Scientist: The target is a putative Lrp-like transcriptional regulator from Snodgrassella, possibly a single domain of it.

Its sequence is: MIERFTVAEHYPSEQFITIYMDNSRFAEFEQLVSSFAAVQAIYKITGDGCYFIHASFAVQELEQFLQQITLYARYKVNHSLRKVL

The starting binder, a nanobody numbered sequentially along its chain, is: QVQLQESGGGLVQPGGSLRLSCAASGSDIRLFLMGWYRQTPGNQRELVATITGSGRINYADSLKGRFTISRENAENTVYLQMNSLKPEDTAIYYCKYVDRYGDTALIGYWGQGTQVTVSS

Co-folded model of the target and the binder:
Amino acid sequence: MIERFTVAEHYPSEQFITIYMDNSRFAEFEQLVSSFAAVQAIYKITGDGCYFIHASFAVQELEQFLQQITLYARYKVNHSLRKVL
Amino acid sequence: QVQLQESGGGLVQPGGSLRLSCAASGSDIRLFLMGWYRQTPGNQRELVATITGSGRINYADSLKGRFTISRENAENTVYLQMNSLKPEDTAIYYCKYVDRYGDTALIGYWGQGTQVTVSS
């Protein structure tokens, strides 16, 4: 149990969100994402996906964020387990 | 690197007004968005208002009409005019600056925060 992590109690909760745009409203999307307090950075990326978002949402806040971005994109959310560096 | 200086907070009576300012300084400032957020103990930071480099403004719905964001073009300074203040507006107000870093990233920076207290 010592080596098991919970999102809320032992480490900062962070998310890494890959964005797959469904339309061409890129500037509107970037403005929307940048307006959320918990968003630390958003990157345009190569490869599979259009953007990569680094954020630190609380649980309810993440749900609200995801509901708003569905107008623009599909997404994949990875939660941090442990910050290595 | 970007540094943010907030000012203008303090104690005010209900119905009063305050004007917050936030100045961004540093090398190679490429403004994408600046704004104000507020936080009460035990809660998440919530949006108050933002303004983009092109002047596009967004407010939290509940605050529209009482609060006005504006930007001083030549100085990378934003202001928040807060009118008709209520006790529930009591919070730490944070400035956020979103820098346009090349074509690859938008990166957010936070100020230290300024306390606003609305109390009789």
């Amino acid at each position: 149990m010592i080596e098991r992590f919970t999102v809320a109690e032992h480490y900062p909760s962070e998310q890494f969100i890959t964005i797959y745009m469904d339309n061409s409203r890129f500037a509107e999307f970037e403005q929307l994402v940048s307006s959320f307090a918990a968003v630390q950075a958003i990157y345009k990326i190569t490869g599979d996906g259009c953007y990569f978002i680094h954020a630190s949402f609380a649980v309810q806040e993440l749900e609200q964020f995801l509901q708003q971005i569905t107008l623009y994109a599909r997404y994949k959310v990875n939660h941090s387990l442990r910050k290595v560096l | 690197q970007v540094q943010l200086q907030e000012s203008g907070g303090g104690l005010v009576q209900p119905g009063g007004s305050l004007r917050l300012s936030c100045a961004a300084s540093g090398s190679d400032i490429r403004l994408f968005l600046m704004g104000w957020y507020r936080q009460t103990p035990g809660n998440q930071r919530e949006l108050v208002a933002t303004i983009t480099g092109s002047g596009r403004i967004n407010y939290a719905d509940s605050l529209k009409g009482r609060f006005t964001i504006s930007r001083e073009n030549a100085e990378n300074t934003v202001y928040l005019q807060m009118n008709s203040l209520k006790p529930e507006d009591t919070a730490i107000y944070y400035c956020k600056y979103v820098d346009r870093y090349g074509d690859t990233a938008l990166i957010g920076y936070w100020g230290q925060g300024t306390q606003v207290t609305v109390s009789s």

What does the site look like?

Colleague: It centres on helical target residues E30, Q31, S34 and S35, a loop including A37, and a strand from Q40 to K44. All structures and binding effects here are computed estimates that await experimental confirmation.

Scientist: Is the variant with L106G, in the binder's CDR3, predicted to bind more weakly or more strongly than the start?

Colleague: More weakly, by prediction. Glycine removes a hydrophobic side chain, but neither design docks reliably, so no contact explains it.

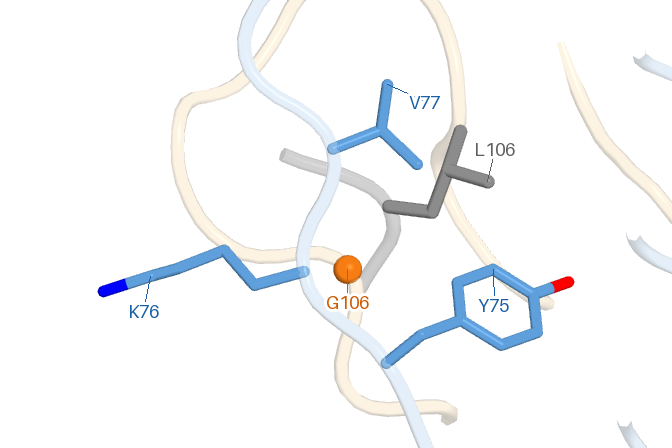
L106G near target Y75, K76 and V77, with the old binder laid onto the new pose (old side chain gray, new orange, target blue). Throughout, dashed lines are the polar contacts of just the one model drawn; the text counts only contacts that most of the models share.

Scientist: Assume G53S is introduced in CDR2. Is binding predicted to drop?

Colleague: Yes, it is. The pose is uncertain with either residue, leaving the cause unclear.

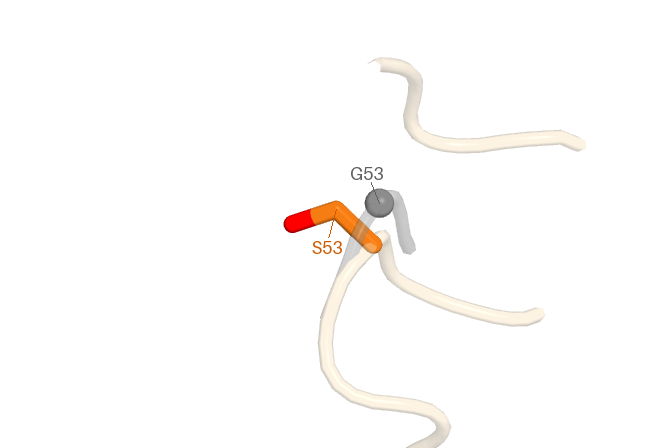
G53S, with no target residue close enough to draw.

Scientist: Is the variant with L33M, in CDR1, expected to bind worse?

Colleague: No, it is predicted to bind better, and it becomes the incumbent, our best so far. A credible pose emerges, with M33 against target S34. Methionine's longer, flexible side chain may reach the helix more easily.

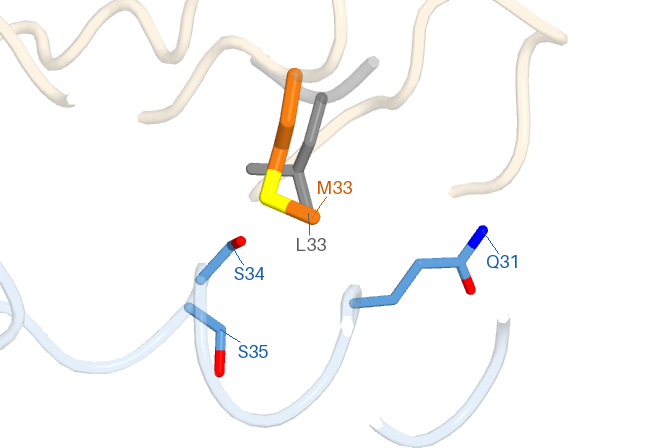
L33M beside target Q31, S34 and S35.

Scientist: Is R56T in CDR2 with G108A in CDR3 an upgrade or a downgrade?

Colleague: A large predicted upgrade, and both mutations carry forward. Binder position 56 only grazes target Q31 either way. Position 108 keeps its backbone hydrogen bond to target Q40, and alanine adds packing there. That methyl may help, but the mutations arrive together, so neither gets sole credit.

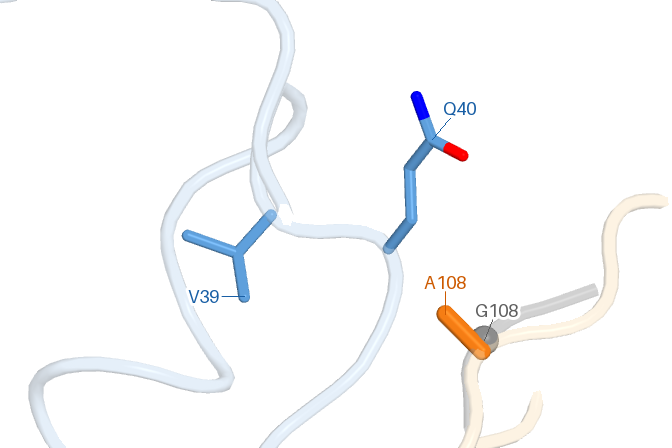
G108A beside target V39 and Q40.

Scientist: Would M33L with T56S be predicted to bind more weakly or more strongly than the incumbent?

Colleague: More weakly, the prediction says. Binder M33 rests against target Q31 and S34, which leucine only brushes, and S56 loses threonine's faint touch on Q31. This variant cannot separate those losses.

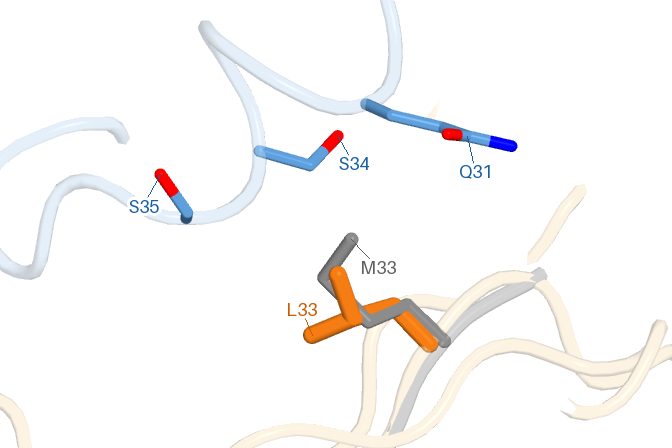
M33L beside target Q31, S34 and S35.

Scientist: Suppose CDR1 takes F32P. Is binding predicted to fall?

Colleague: Yes, sharply. Binder F32 lies across target E30, Q31 and S34, and with proline the pose becomes unreliable. Losing the broad ring and constraining the backbone could both contribute.

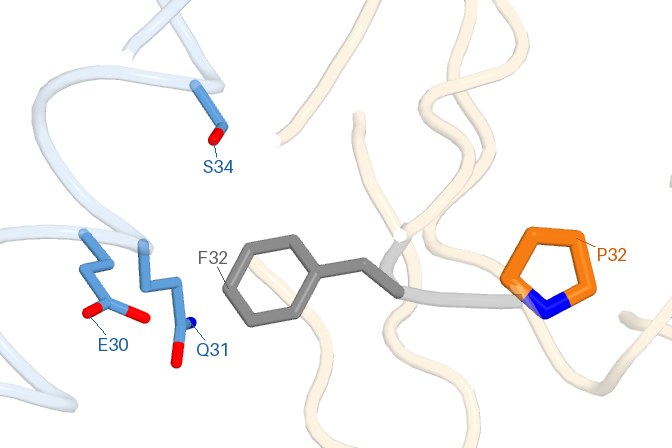
F32P beside target E30, Q31 and S34.

Scientist: Is the variant with V98N, in CDR3, expected to bind worse than the incumbent?

Colleague: Yes, it is predicted to be far worse. Valine sits against target S34. Asparagine instead hydrogen-bonds to that residue's backbone, and binder R100 gains a salt bridge to target E30. These polar gains apparently fail to repay the lost nonpolar fit.

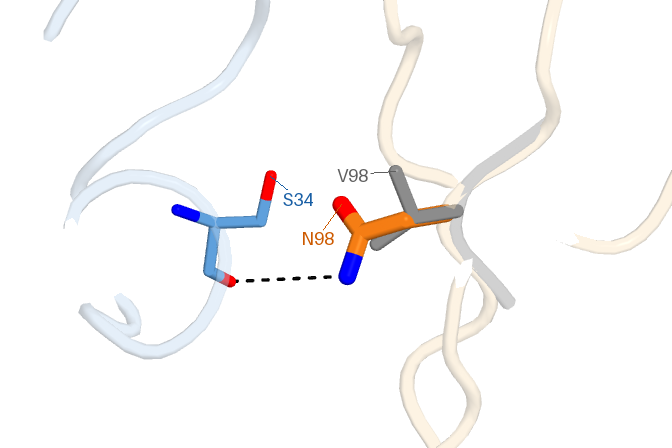
V98N beside target S34.

Scientist: On the current incumbent, is G53S an upgrade or a downgrade?

Colleague: A predicted upgrade, and it is kept. Neither residue holds a steady target contact, so any benefit is presumably indirect, perhaps through CDR2's shape. The same mutation is unfavorable in the starting design, so background appears to matter.

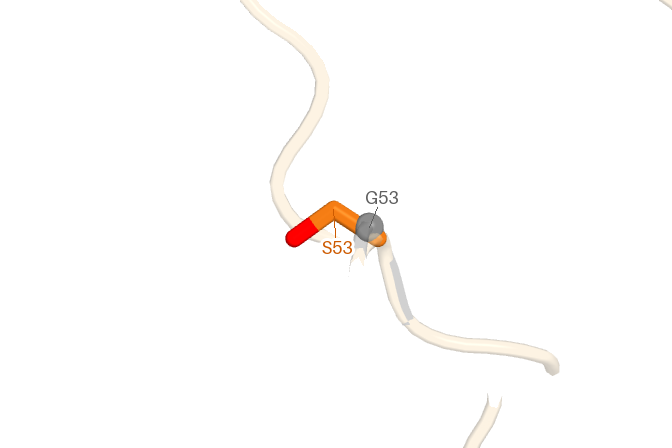
G53S, with no target residue within drawing range.

Scientist: Is the F32Y variant predicted to bind more weakly or more strongly?

Colleague: Probably neither, so F32 stays. Tyrosine keeps the packing against target S34 and hydrogen-bonds to Q31's backbone, but gives up packing against E30 and Q31. Binder V98 also loses its hold on S34. The changes seem to cancel.

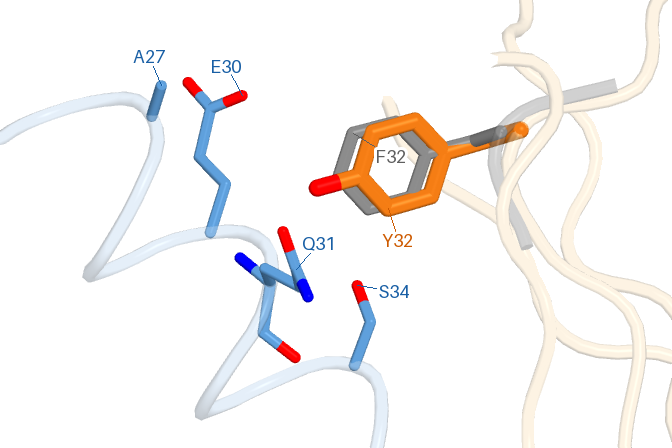
F32Y beside target A27, E30, Q31 and S34.

Scientist: Assume the binder gets L31I in CDR1. Is binding predicted to drop?

Colleague: Yes. Neither side chain steadily touches the target, so contacts don't explain it. Isoleucine's branching near the backbone might disturb the loop carrying F32 and M33.

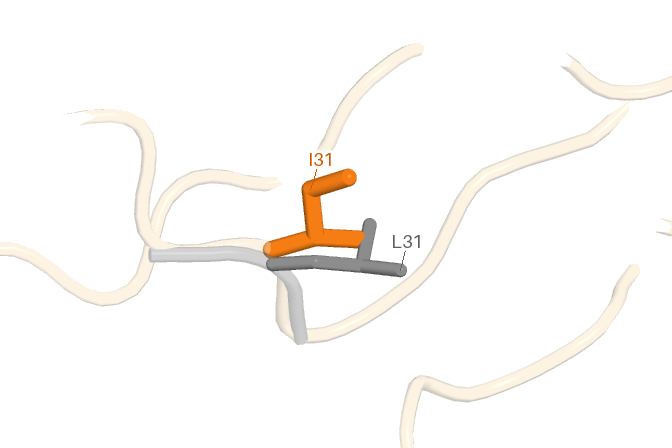
L31I, with no target residue close enough to draw.

Scientist: Is the variant with D99I, in CDR3, expected to bind worse?

Colleague: Yes, worse is the prediction. Again, neither residue has a lasting target contact. Aspartate may suit the loop's shape or solvent exposure better.

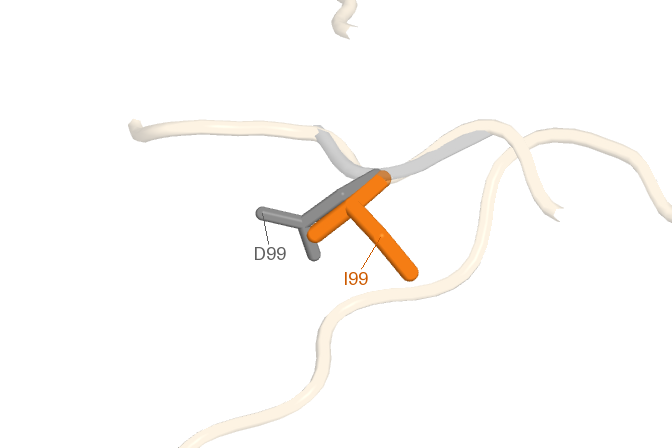
D99I, with no target residue near enough to show.

Scientist: Is T104P, also in CDR3, an upgrade or a downgrade?

Colleague: A large predicted downgrade. Binder T104 makes a backbone hydrogen bond with the backbone of target K44, and with proline no dependable pose remains. Proline lacks an amide hydrogen and bends the chain, which plausibly spoils pairing with that strand.

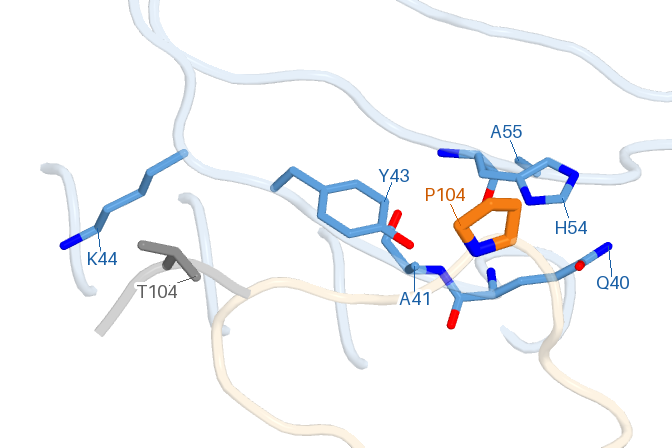
T104P laid onto the earlier design's pose, near target Q40, A41, Y43, K44, H54 and A55.

Scientist: With S54D in CDR2, would the nanobody be predicted to bind more weakly or more strongly?

Colleague: Most likely about equally, so the incumbent stands. Serine has no steady contact and aspartate merely skims target Q31, so the added charge seems to have little to engage.

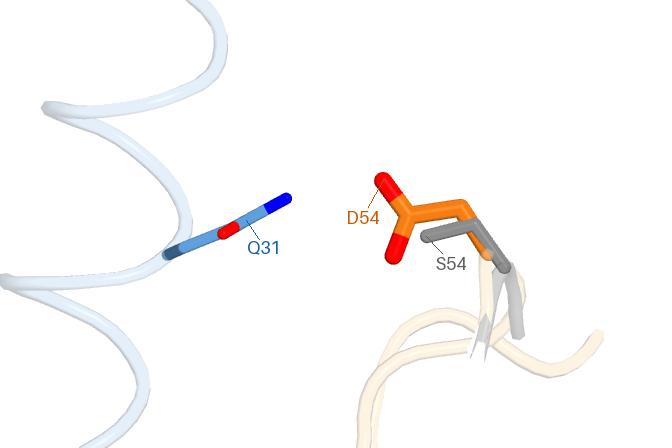
S54D beside target Q31.

Scientist: Suppose T56S is made alone. Is binding predicted to drop?

Colleague: No, it is predicted to stay level, and T56 remains. Both residues just brush target Q31. That points to M33L as the costly half of the earlier pair, although the background now includes S53.

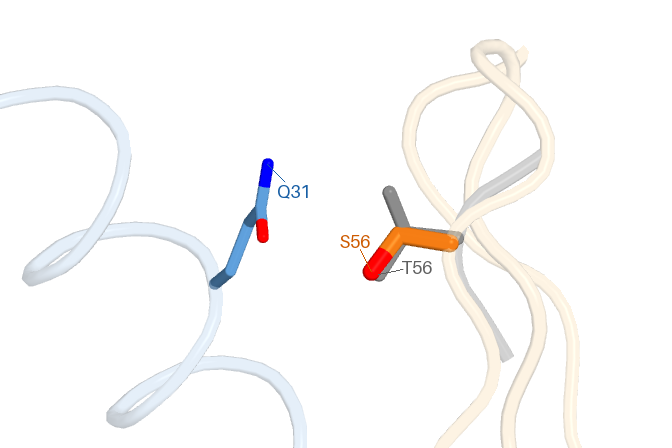
T56S beside target Q31.

Scientist: Is M33N together with K96F in CDR3 expected to bind worse?

Colleague: Yes, far worse by prediction. In the incumbent, M33 nestles against target Q31 and S34, while K96 hydrogen-bonds to S34's backbone. The variant has no trustworthy pose. Asparagine is shorter and polar, and phenylalanine's ring cannot donate that bond, so either could be responsible.

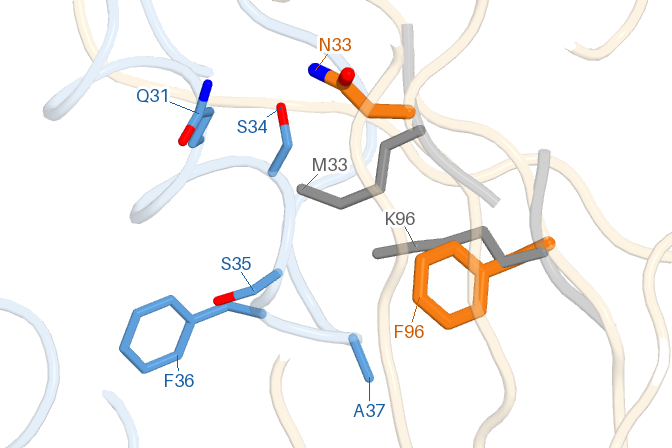
M33N and K96F laid onto the earlier design's pose, near target Q31, S34, S35, F36 and A37.

Scientist: Is R100Q, in CDR3, an upgrade or a downgrade?

Colleague: A predicted downgrade. The incumbent's R100 forms a salt bridge with target E30, while the shorter, neutral glutamine finds no steady partner. The lost charge pairing is the likely cause.

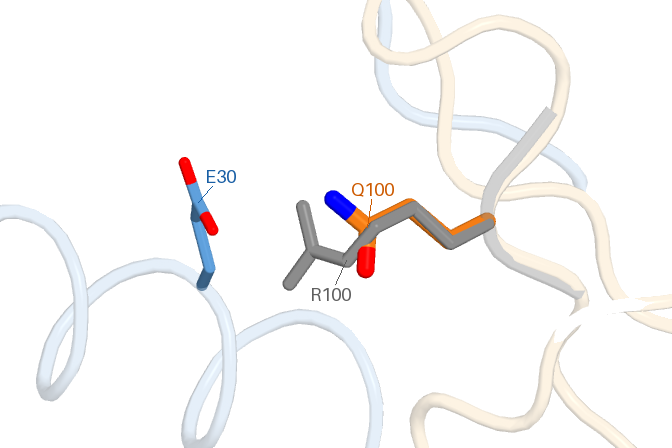
R100Q beside target E30.

Scientist: Which design is best overall?

Colleague: The one carrying L33M, G53S, R56T and G108A. It is predicted to bind far better than the start, with a confidently modelled interface.

Its sequence is: QVQLQESGGGLVQPGGSLRLSCAASGSDIRLFMMGWYRQTPGNQRELVATITSSGTINYADSLKGRFTISRENAENTVYLQMNSLKPEDTAIYYCKYVDRYGDTALIAYWGQGTQVTVSS

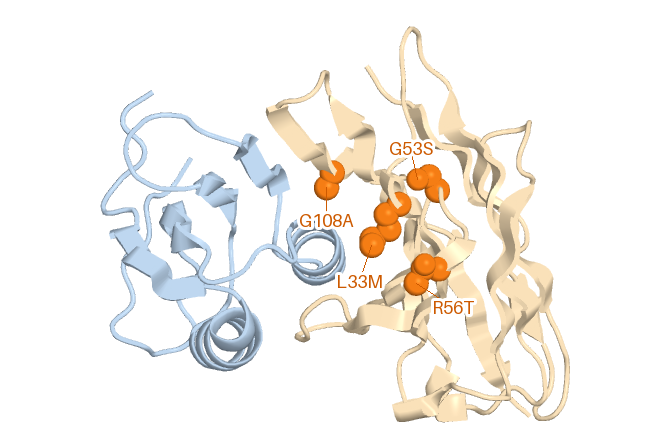
The final complex, with the target pale blue, the binder pale orange and side chains that differ from the start as orange spheres.

Scientist: So what does this target want from a binder?

Colleague: At the helix, the predictions favor nonpolar side chains around target Q31 and S34: an aromatic ring at binder position 32, methionine at 33 and valine at 98, with T52 also meeting Q31. Alongside them, the binder's positive R100 pairs with target E30, while K96 and framework Y37 hydrogen-bond to the backbones of target S34 and S35.

At the strand, they favor a CDR3 that pairs backbone to backbone: binder T104 with target K44, L106 with I42, and A108 with Q40. Hydrophobic side chains complete the fit, with binder A105 and I107 against target Y43, L106 against E30 and I42, and framework W110 against A37, though most of these are not varied individually.

Binder positions 54 and 56 tolerate the small polar swaps tried, while L31, S53 and D99 appear to matter without steady contact. The predictions argue against proline at 32 or 104, removing the charge at 100, and trading valine's packing at 98 for a polar hydrogen bond.